Client: The target is a heavy metal-associated domain protein from Anaerococcus: MKKKFKIEGLLCANCGNKIEEEIKNLAGVNDANVSFLTEKVKLDLADDANVDEILDMCNKIADKIEPGSKIISK

The starting nanobody, numbered sequentially along its chain, is: QLQLVESGGGLVQAGGSLRLSCTASGSATSMGWFRQGPGKEREFVAYILFSIDLIYYADSVKGRFTISRDNAKNTLYLQMNSLKSEDTAVYYCAARDEAYPNEDVWGKGTRVTVSS

Here is the predicted structure of the unmutated complex.
Amino acid sequence: MKKKFKIEGLLCANCGNKIEEEIKNLAGVNDANVSFLTEKVKLDLADDANVDEILDMCNKIADKIEPGSKIISK
Amino acid sequence: QLQLVESGGGLVQAGGSLRLSCTASGSATSMGWFRQGPGKEREFVAYILFSIDLIYYADSVKGRFTISRDNAKNTLYLQMNSLKSEDTAVYYCAARDEAYPNEDVWGKGTRVTVSS
Repeated sequence: MKKKFKIEGLLCANCGNKIEEEIKNLAGVNDANVSFLTEKVKLDLADDANVDEILDMCNKIADKIEPGSKIISK
Repeated sequence: QLQLVESGGGLVQAGGSLRLSCTASGSATSMGWFRQGPGKEREFVAYILFSIDLIYYADSVKGRFTISRDNAKNTLYLQMNSLKSEDTAVYYCAARDEAYPNEDVWGKGTRVTVSS
């Protein structure tokens, strides 16, 4: 299943690329794209993935790599 | 292909402790524990992302469970202390295979029953 989110507080393209790489390492994530320029996160998740749990993990990754950044759930 | 074998489940009284083990046949970029209780959906328990050394726990187990790894044995542990009846579940080990980064691997699970 594909999901799109906004990311706030991302201050550089390198941090966006690192966040993207680490999100791809999570179980349940088939693919990820984090764009500094568009301020968007695109996730391709396994059909049985819990989106809220995945988002919480993604936000832990984002804060560790770029403190203060946050992926916004709708 | 990466294989995961869980062990350490059993019957334990509330307030007791168990340690679960998950032995991997190869390298993983991340590993973690999930559980499914009777009549419930599978839920996240604990996770470690090895490349950035990020450890993450579900709020329901924070302070009671500890995830750790023995790299020499290629084994992930879940130390479960102060067990409650609501911790009763089949516990699954999961990993992201380093050699096949788009593949998730799941163990068959180990049953934990907490009696009151």

Consultant: All structures and outcomes here are computed predictions, not measurements.

Client: What does Tyr47Phe/Tyr56Asp do to the nanobody?

Consultant: It makes a poorer predicted binder, with no reliable pose. These tyrosines flank the CDR2 loop: Tyr47 rests on target Leu26 and Ala27, hydrogen-bonding to the latter's backbone, while Tyr56 covers target Met57 and Lys60. Replacing a ring with a small acid may remove useful packing. The start remains the running best.

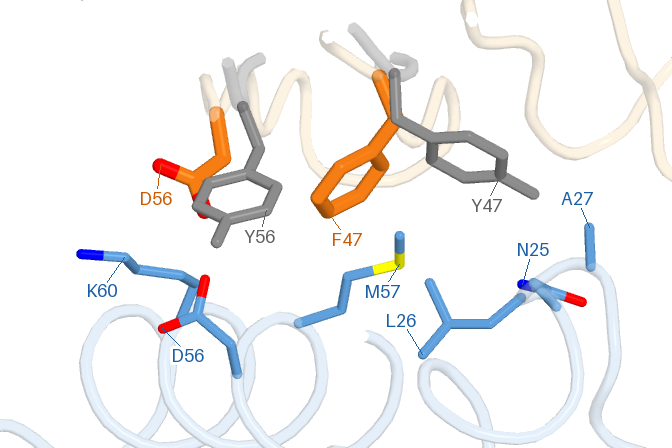
Tyr47Phe/Tyr56Asp near target Leu26, Ala27, Met57 and Lys60, with old side chains gray, new ones orange and target residues blue. In every panel, a dashed line is a polar contact in that particular model; only those that persist from model to model count as bonds in the text.

Client: What about Leu49Arg/Tyr56Asn/Arg96Met/Asp104Glu?

Consultant: Computed binding goes down, and the placement is uncertain. In the start, Leu49 lies against target Asn25 and Ile61. From CDR3, Arg96 hydrogen-bonds to the target backbone at Lys24, Leu26 and Val29, and Asp104 does so at Gly28. Methionine cannot supply arginine's bonds, one of several possible causes.

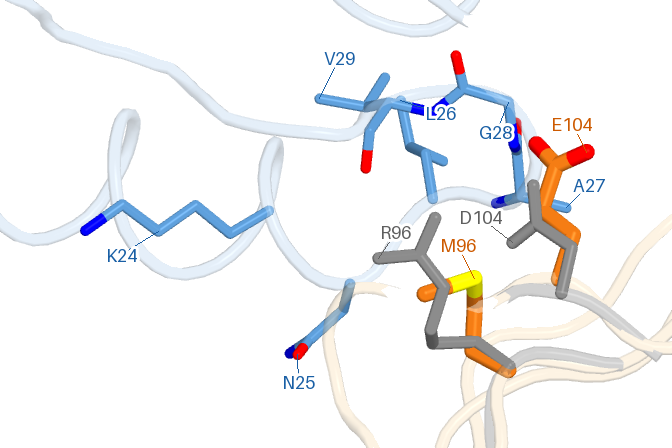
Arg96Met/Asp104Glu overlaid on the earlier pose, beside target Lys24 through Val29.

Client: And Tyr47Phe/Ser51Ala?

Consultant: This is a better predicted binder and becomes the running best. Phe47 keeps target Leu26 but releases Ala27, and Ala51 in CDR2 gives up serine's hydrogen bond to target Glu22. Meanwhile, binder Thr29 and Ser30 add contacts with target Asn25, and binder Phe34 reaches Ala27. These gains may outweigh the losses, which include Phe44's bond to target Glu53 and Ile52's packing against target Lys64. Neither mutation can be credited alone.

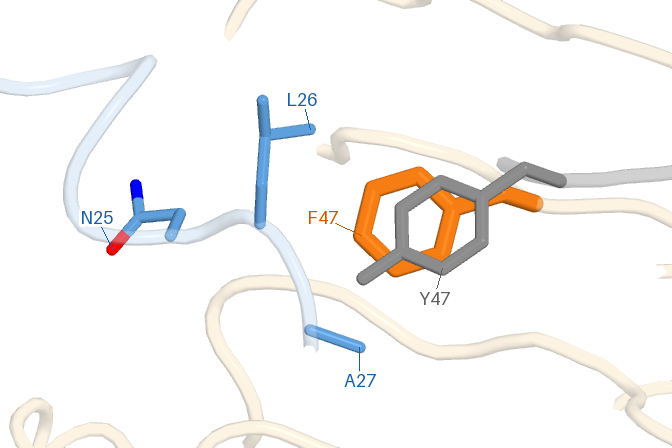
Tyr47Phe beside target Asn25, Leu26 and Ala27.

Client: From there, how does Phe47Tyr/Tyr100Arg fare?

Consultant: It ranks lower. Tyr47 touches target Ala27 as well as Leu26, and position 100 in CDR3 has no lasting contact before or after. The contacts do not explain the decline.

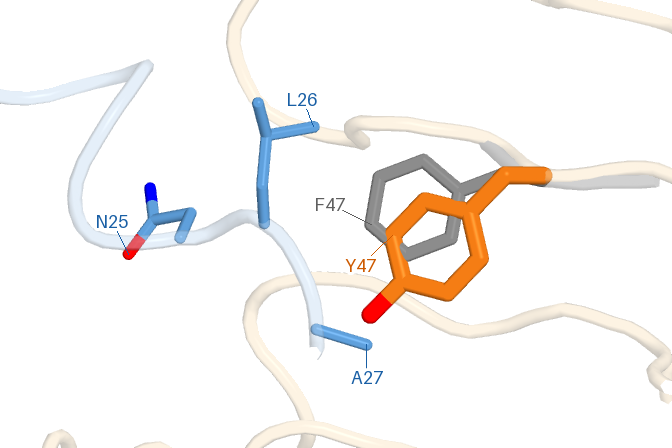
Phe47Tyr with target Asn25, Leu26 and Ala27.

Client: What happens with Ser30Gly/Phe47Tyr?

Consultant: Computed binding is about level, so the running best stays. Gly30 in CDR1 loses serine's hydrogen bond and packing at target Asn25, while Tyr47 bonds to the target backbone at Asn25 and Ala27. Binder Asp53 also loses its backbone bond to target Lys64. Gains and losses may cancel.

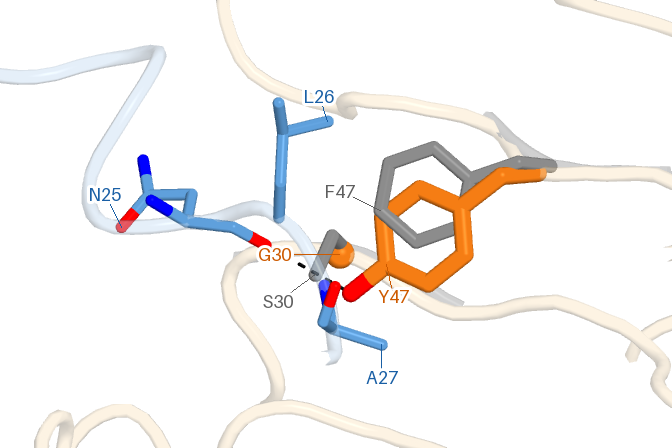
Ser30Gly/Phe47Tyr near target Asn25 through Ala27.

Client: And Phe47Asn/Ala51Ser?

Consultant: The modelled interaction gets much weaker, leaving no dependable pose. Ala51 only grazes target Glu22, and serine is tolerated there in the start, so suspicion falls on position 47. Small, polar asparagine probably cannot replace a ring against target Leu26.

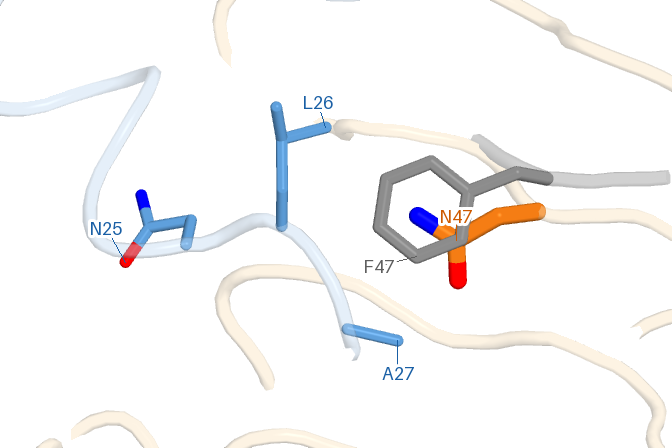
Phe47Asn beside target Asn25, Leu26 and Ala27.

Client: How about Phe47Trp/Leu49Asp/Leu54Val/Tyr56Gly?

Consultant: It ranks far lower and cannot be placed with confidence. The original residues form a largely hydrophobic surface over target Leu26 and the helix bearing Met57, Lys60, Ile61 and Lys64. Burying an acid at 49 or removing the side chain at 56 could be costly, though the effects cannot be separated.

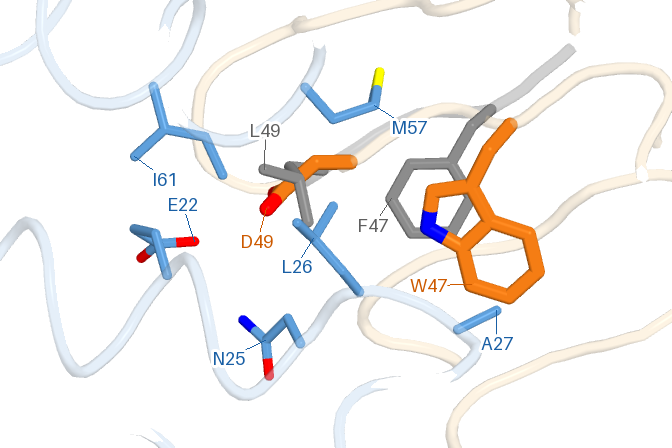
Phe47Trp/Leu49Asp among target Asn25, Leu26, Met57 and Ile61.

Client: What does Leu54Met/Asp104Leu give?

Consultant: A poorer predicted binder. Met54 keeps target Lys60 and Ile61 but trades Lys64 for Met57. Leu104 loses aspartate's contact with target Ala27 and its bond to the Gly28 backbone, which a hydrocarbon side chain cannot make. Binder Phe44 and Phe47 also switch from target Met57 and Leu26 to Ala27, suggesting a shifted fit.

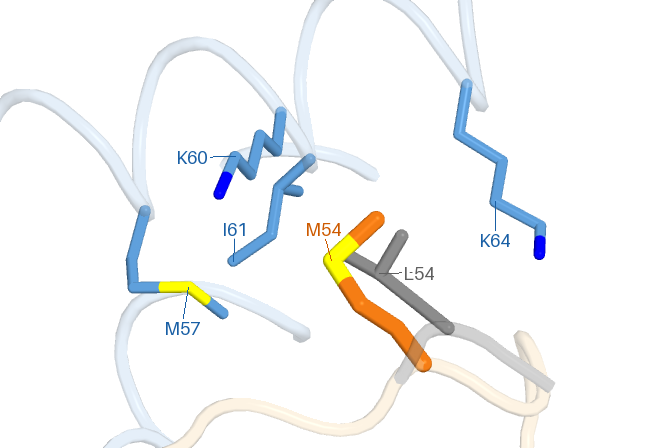
Leu54Met with target Met57, Lys60, Ile61 and Lys64.

Client: And Phe47Leu/Leu49Phe/Tyr56Asn/Arg96Lys?

Consultant: The modelled interaction gets weaker. Phe49 keeps leucine's partners, but Leu47 only brushes the target. Asn56 holds target Lys60 while losing tyrosine's contacts with target Asp56 and Met57. Of arginine's backbone bonds, Lys96 retains only that to target Val29, so positive charge alone seems not to reproduce them. Binder Ile52 and Asp53 also lose their bonds to target Lys64.

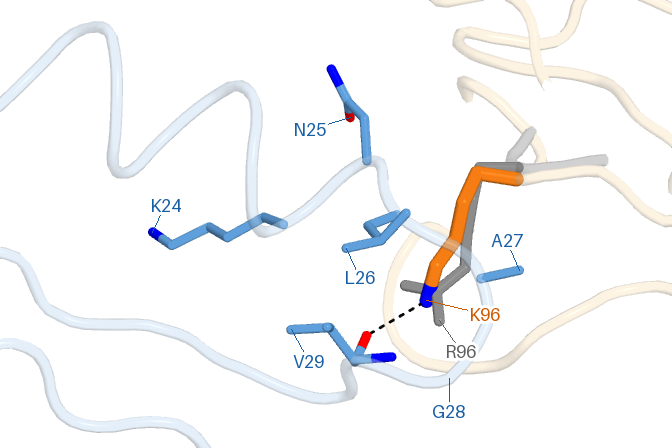
Arg96Lys beside target Lys24 through Val29.

Client: Where does Phe47Tyr/Ala51Ser/Tyr100Arg/Glu103Ala land?

Consultant: It ranks about the same and is not kept. The restored hydroxyls bond to target Glu22 and the Ala27 backbone, while binder Ser30 and Phe34 lose packing, perhaps an even trade. Positions 100 and 103 have no stable target partner in either design.

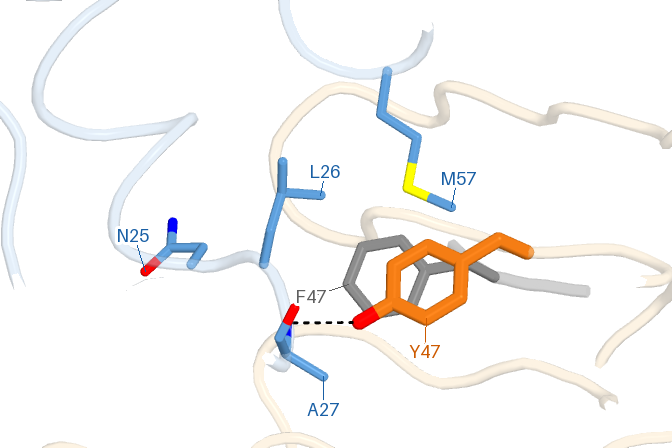
Phe47Tyr near target Leu26, Ala27 and Met57.

Client: What about Thr29Arg/Phe47Tyr?

Consultant: Computed binding hardly moves, and the running best stands. Arg29 still leans on target Asn25 but lacks threonine's hydrogen bond, and binder Asp53 releases target Lys64. Tyr47's new bonds to the target backbone at Asn25 and Ala27 may compensate.

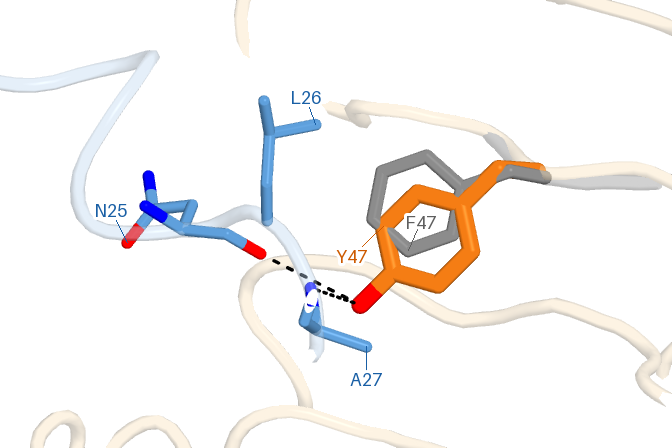
Phe47Tyr alongside target Asn25 through Ala27.

Client: And Phe47Asp/Tyr56Trp?

Consultant: This is a far poorer predicted binder, with no trustworthy pose. Aspartate would put a charge where the ring meets target Leu26, and tryptophan may not reproduce tyrosine's hydrogen bond to target Asp56. Either could contribute.

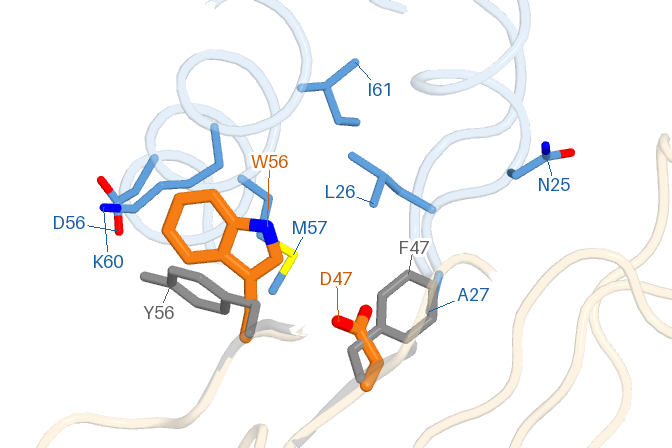
Phe47Asp/Tyr56Trp overlaid on the earlier pose, near target Leu26, Asp56, Met57 and Lys60.

Client: How does Leu49Arg/Ile52Gln/Arg96Val/Asp104Tyr do?

Consultant: Computed binding drops sharply, and the new contacts are unresolved. Leu49 and Ile52, both against target Ile61 in the running best, become charged or polar. The side chains at 96 and 104 that bond to the target backbone are replaced too, so packing and hydrogen bonding probably suffer together.

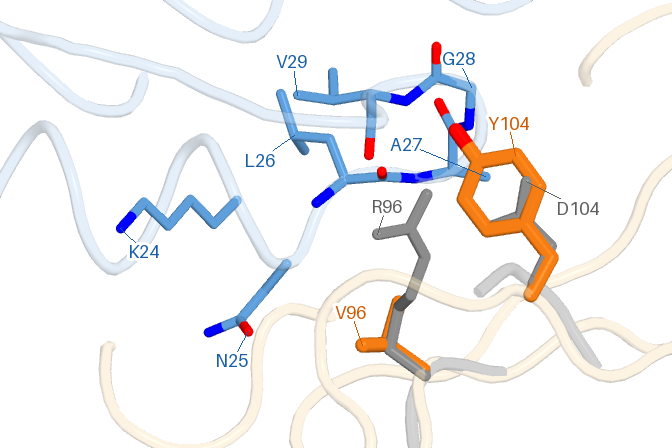
Arg96Val/Asp104Tyr overlaid on the earlier pose, beside target Lys24 through Val29.

Client: What comes of Ser30Gly/Phe47Tyr/Asn102Leu/Glu103Ala?

Consultant: The modelled interaction is essentially unchanged, so nothing carries forward. Gly30 again nearly leaves target Asn25 while Tyr47 gains backbone bonds. Asn102 in CDR3 only skims target Asn30, and neither Leu102 nor Ala103 finds a consistent partner.

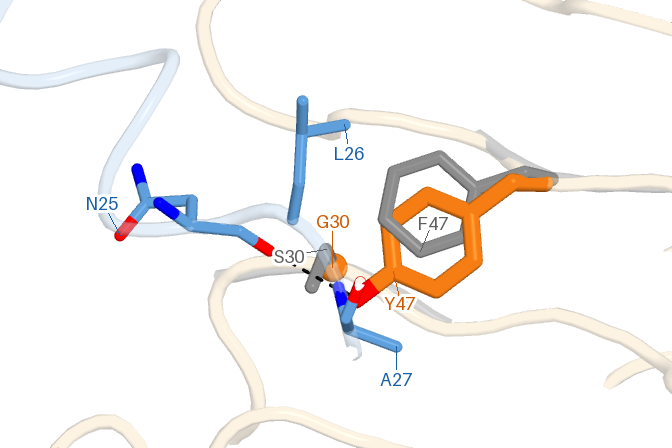
Ser30Gly/Phe47Tyr with target Asn25, Leu26 and Ala27.

Client: And Thr29Asn/Arg96Leu?

Consultant: That mutant ranks lower. Asn29 preserves threonine's contacts with target Asn25. Leu96 sits against target Asn25 and Leu26 but makes none of arginine's backbone bonds, and binder Asp104 loses its bond to target Gly28. Position 96 is therefore the likelier cause.

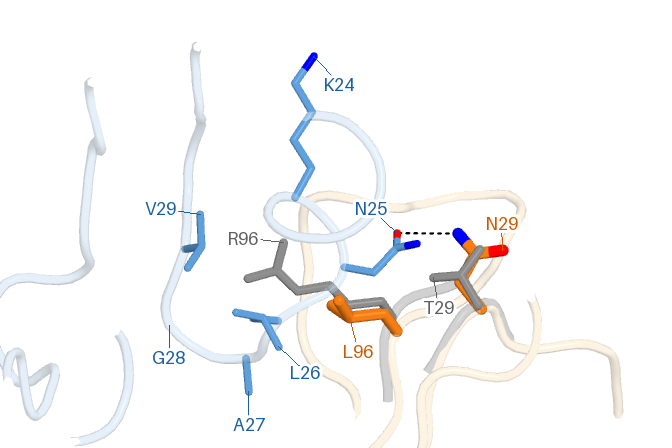
Thr29Asn/Arg96Leu near target Lys24 through Val29.

Client: What about Ser30Thr/Asp53Tyr?

Consultant: It is a much poorer predicted binder, without a convincing pose. Threonine's extra methyl might crowd the spot where Ser30 meets target Asn25. Asp53 bonds to target Lys64 through its backbone, but its charge may also suit that lysine. The cause remains open.

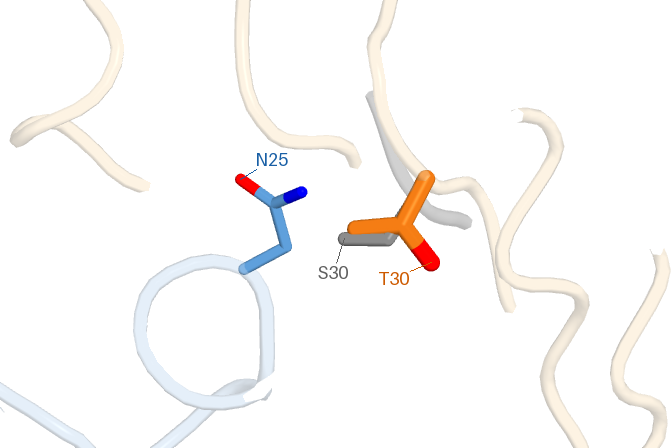
Ser30Thr beside target Asn25.

Client: And Ser30Leu/Asp104His?

Consultant: The modelled interaction weakens greatly, and no clear arrangement emerges. Leucine adds bulk and removes the hydroxyl near target Asn25, while histidine may fail to replace aspartate at the target's Gly28 backbone.

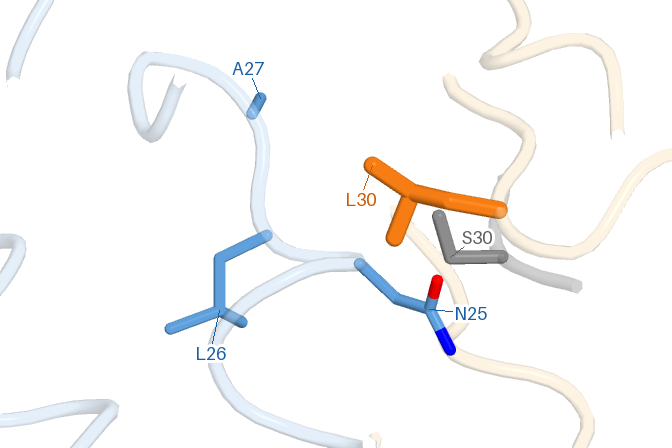
Ser30Leu with target Asn25, Leu26 and Ala27.

Client: How does Leu49Arg/Asn102Ile compare?

Consultant: It ranks far lower, its pose undetermined. Asn102 scarcely reaches target Asn30, and leucine is tolerated there, which points toward Arg49. A long, charged side chain probably fits badly where Leu49 nestles among target Asn25, Leu26 and Ile61.

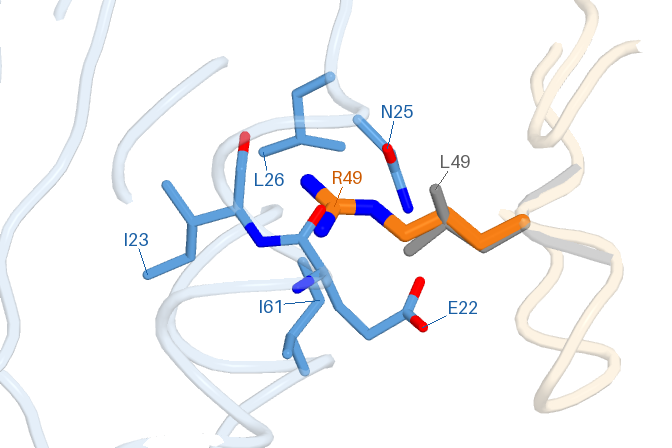
Leu49Arg overlaid on the earlier pose, among target Glu22, Asn25, Leu26 and Ile61.

Client: And Ser30Gly/Phe47Tyr/Tyr100Arg/Asn102Leu?

Consultant: Computed binding goes up, making this the running best. Gly30 gives up serine's hold on target Asn25, while Tyr47 bonds to the target backbone at Asn25 and Ala27. Leu102 now settles against target Lys24 and Asn30, and binder Arg96 adds packing with target Leu26. The leucine contact may help, but the similar mutant with Tyr100 and Ala103 lacks it and only draws level. Arg100 has no persistent target contact, so its role is unexplained.

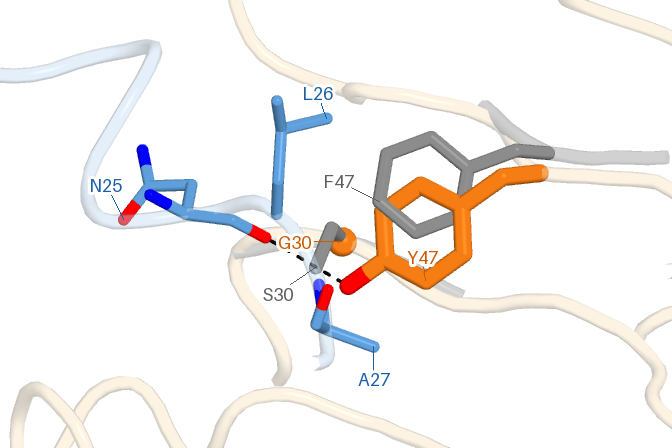
Ser30Gly/Phe47Tyr beside target Asn25 through Ala27.

Client: Which design is best overall?

Consultant: That one, which differs from the start by Ser30Gly/Ser51Ala/Tyr100Arg/Asn102Leu, with tyrosine back at 47. It is a far better predicted binder than the start, although confidence in its interface is moderate. Its sequence is: QLQLVESGGGLVQAGGSLRLSCTASGSATGMGWFRQGPGKEREFVAYILFAIDLIYYADSVKGRFTISRDNAKNTLYLQMNSLKSEDTAVYYCAARDEARPLEDVWGKGTRVTVSS

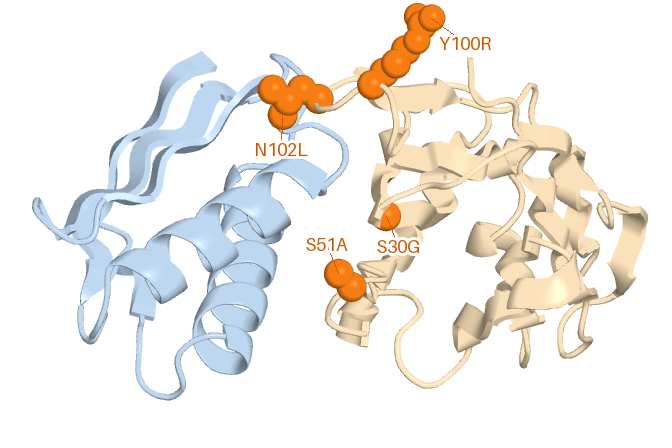
The final complex, with the target pale blue, the binder pale orange and side chains that differ from the start as orange spheres.

Client: So what does this target want from a binder?

Consultant: The predictions favor hydrogen bonds to the target backbone from Lys24 to Val29, where a helix runs into a loop, beside hydrophobic cover for target Leu26, Met57 and Ile61. On the binder, arginine at 96 and aspartate at 104 supply such bonds. The cover comes from Phe44, phenylalanine or tyrosine at 47, aliphatic side chains at 49, 52 and 54, and tyrosine at 56. At the edges, the backbone of binder 52 and 53 holds target Lys64, small residues suit 30 and 51, and leucine at 102 can add packing.

They disfavor charge at 49, small polar residues at 47 or 56, anything larger than serine at 30, and replacing Arg96 or Asp104. Since every mutant combines mutations, these preferences for individual positions remain inferences.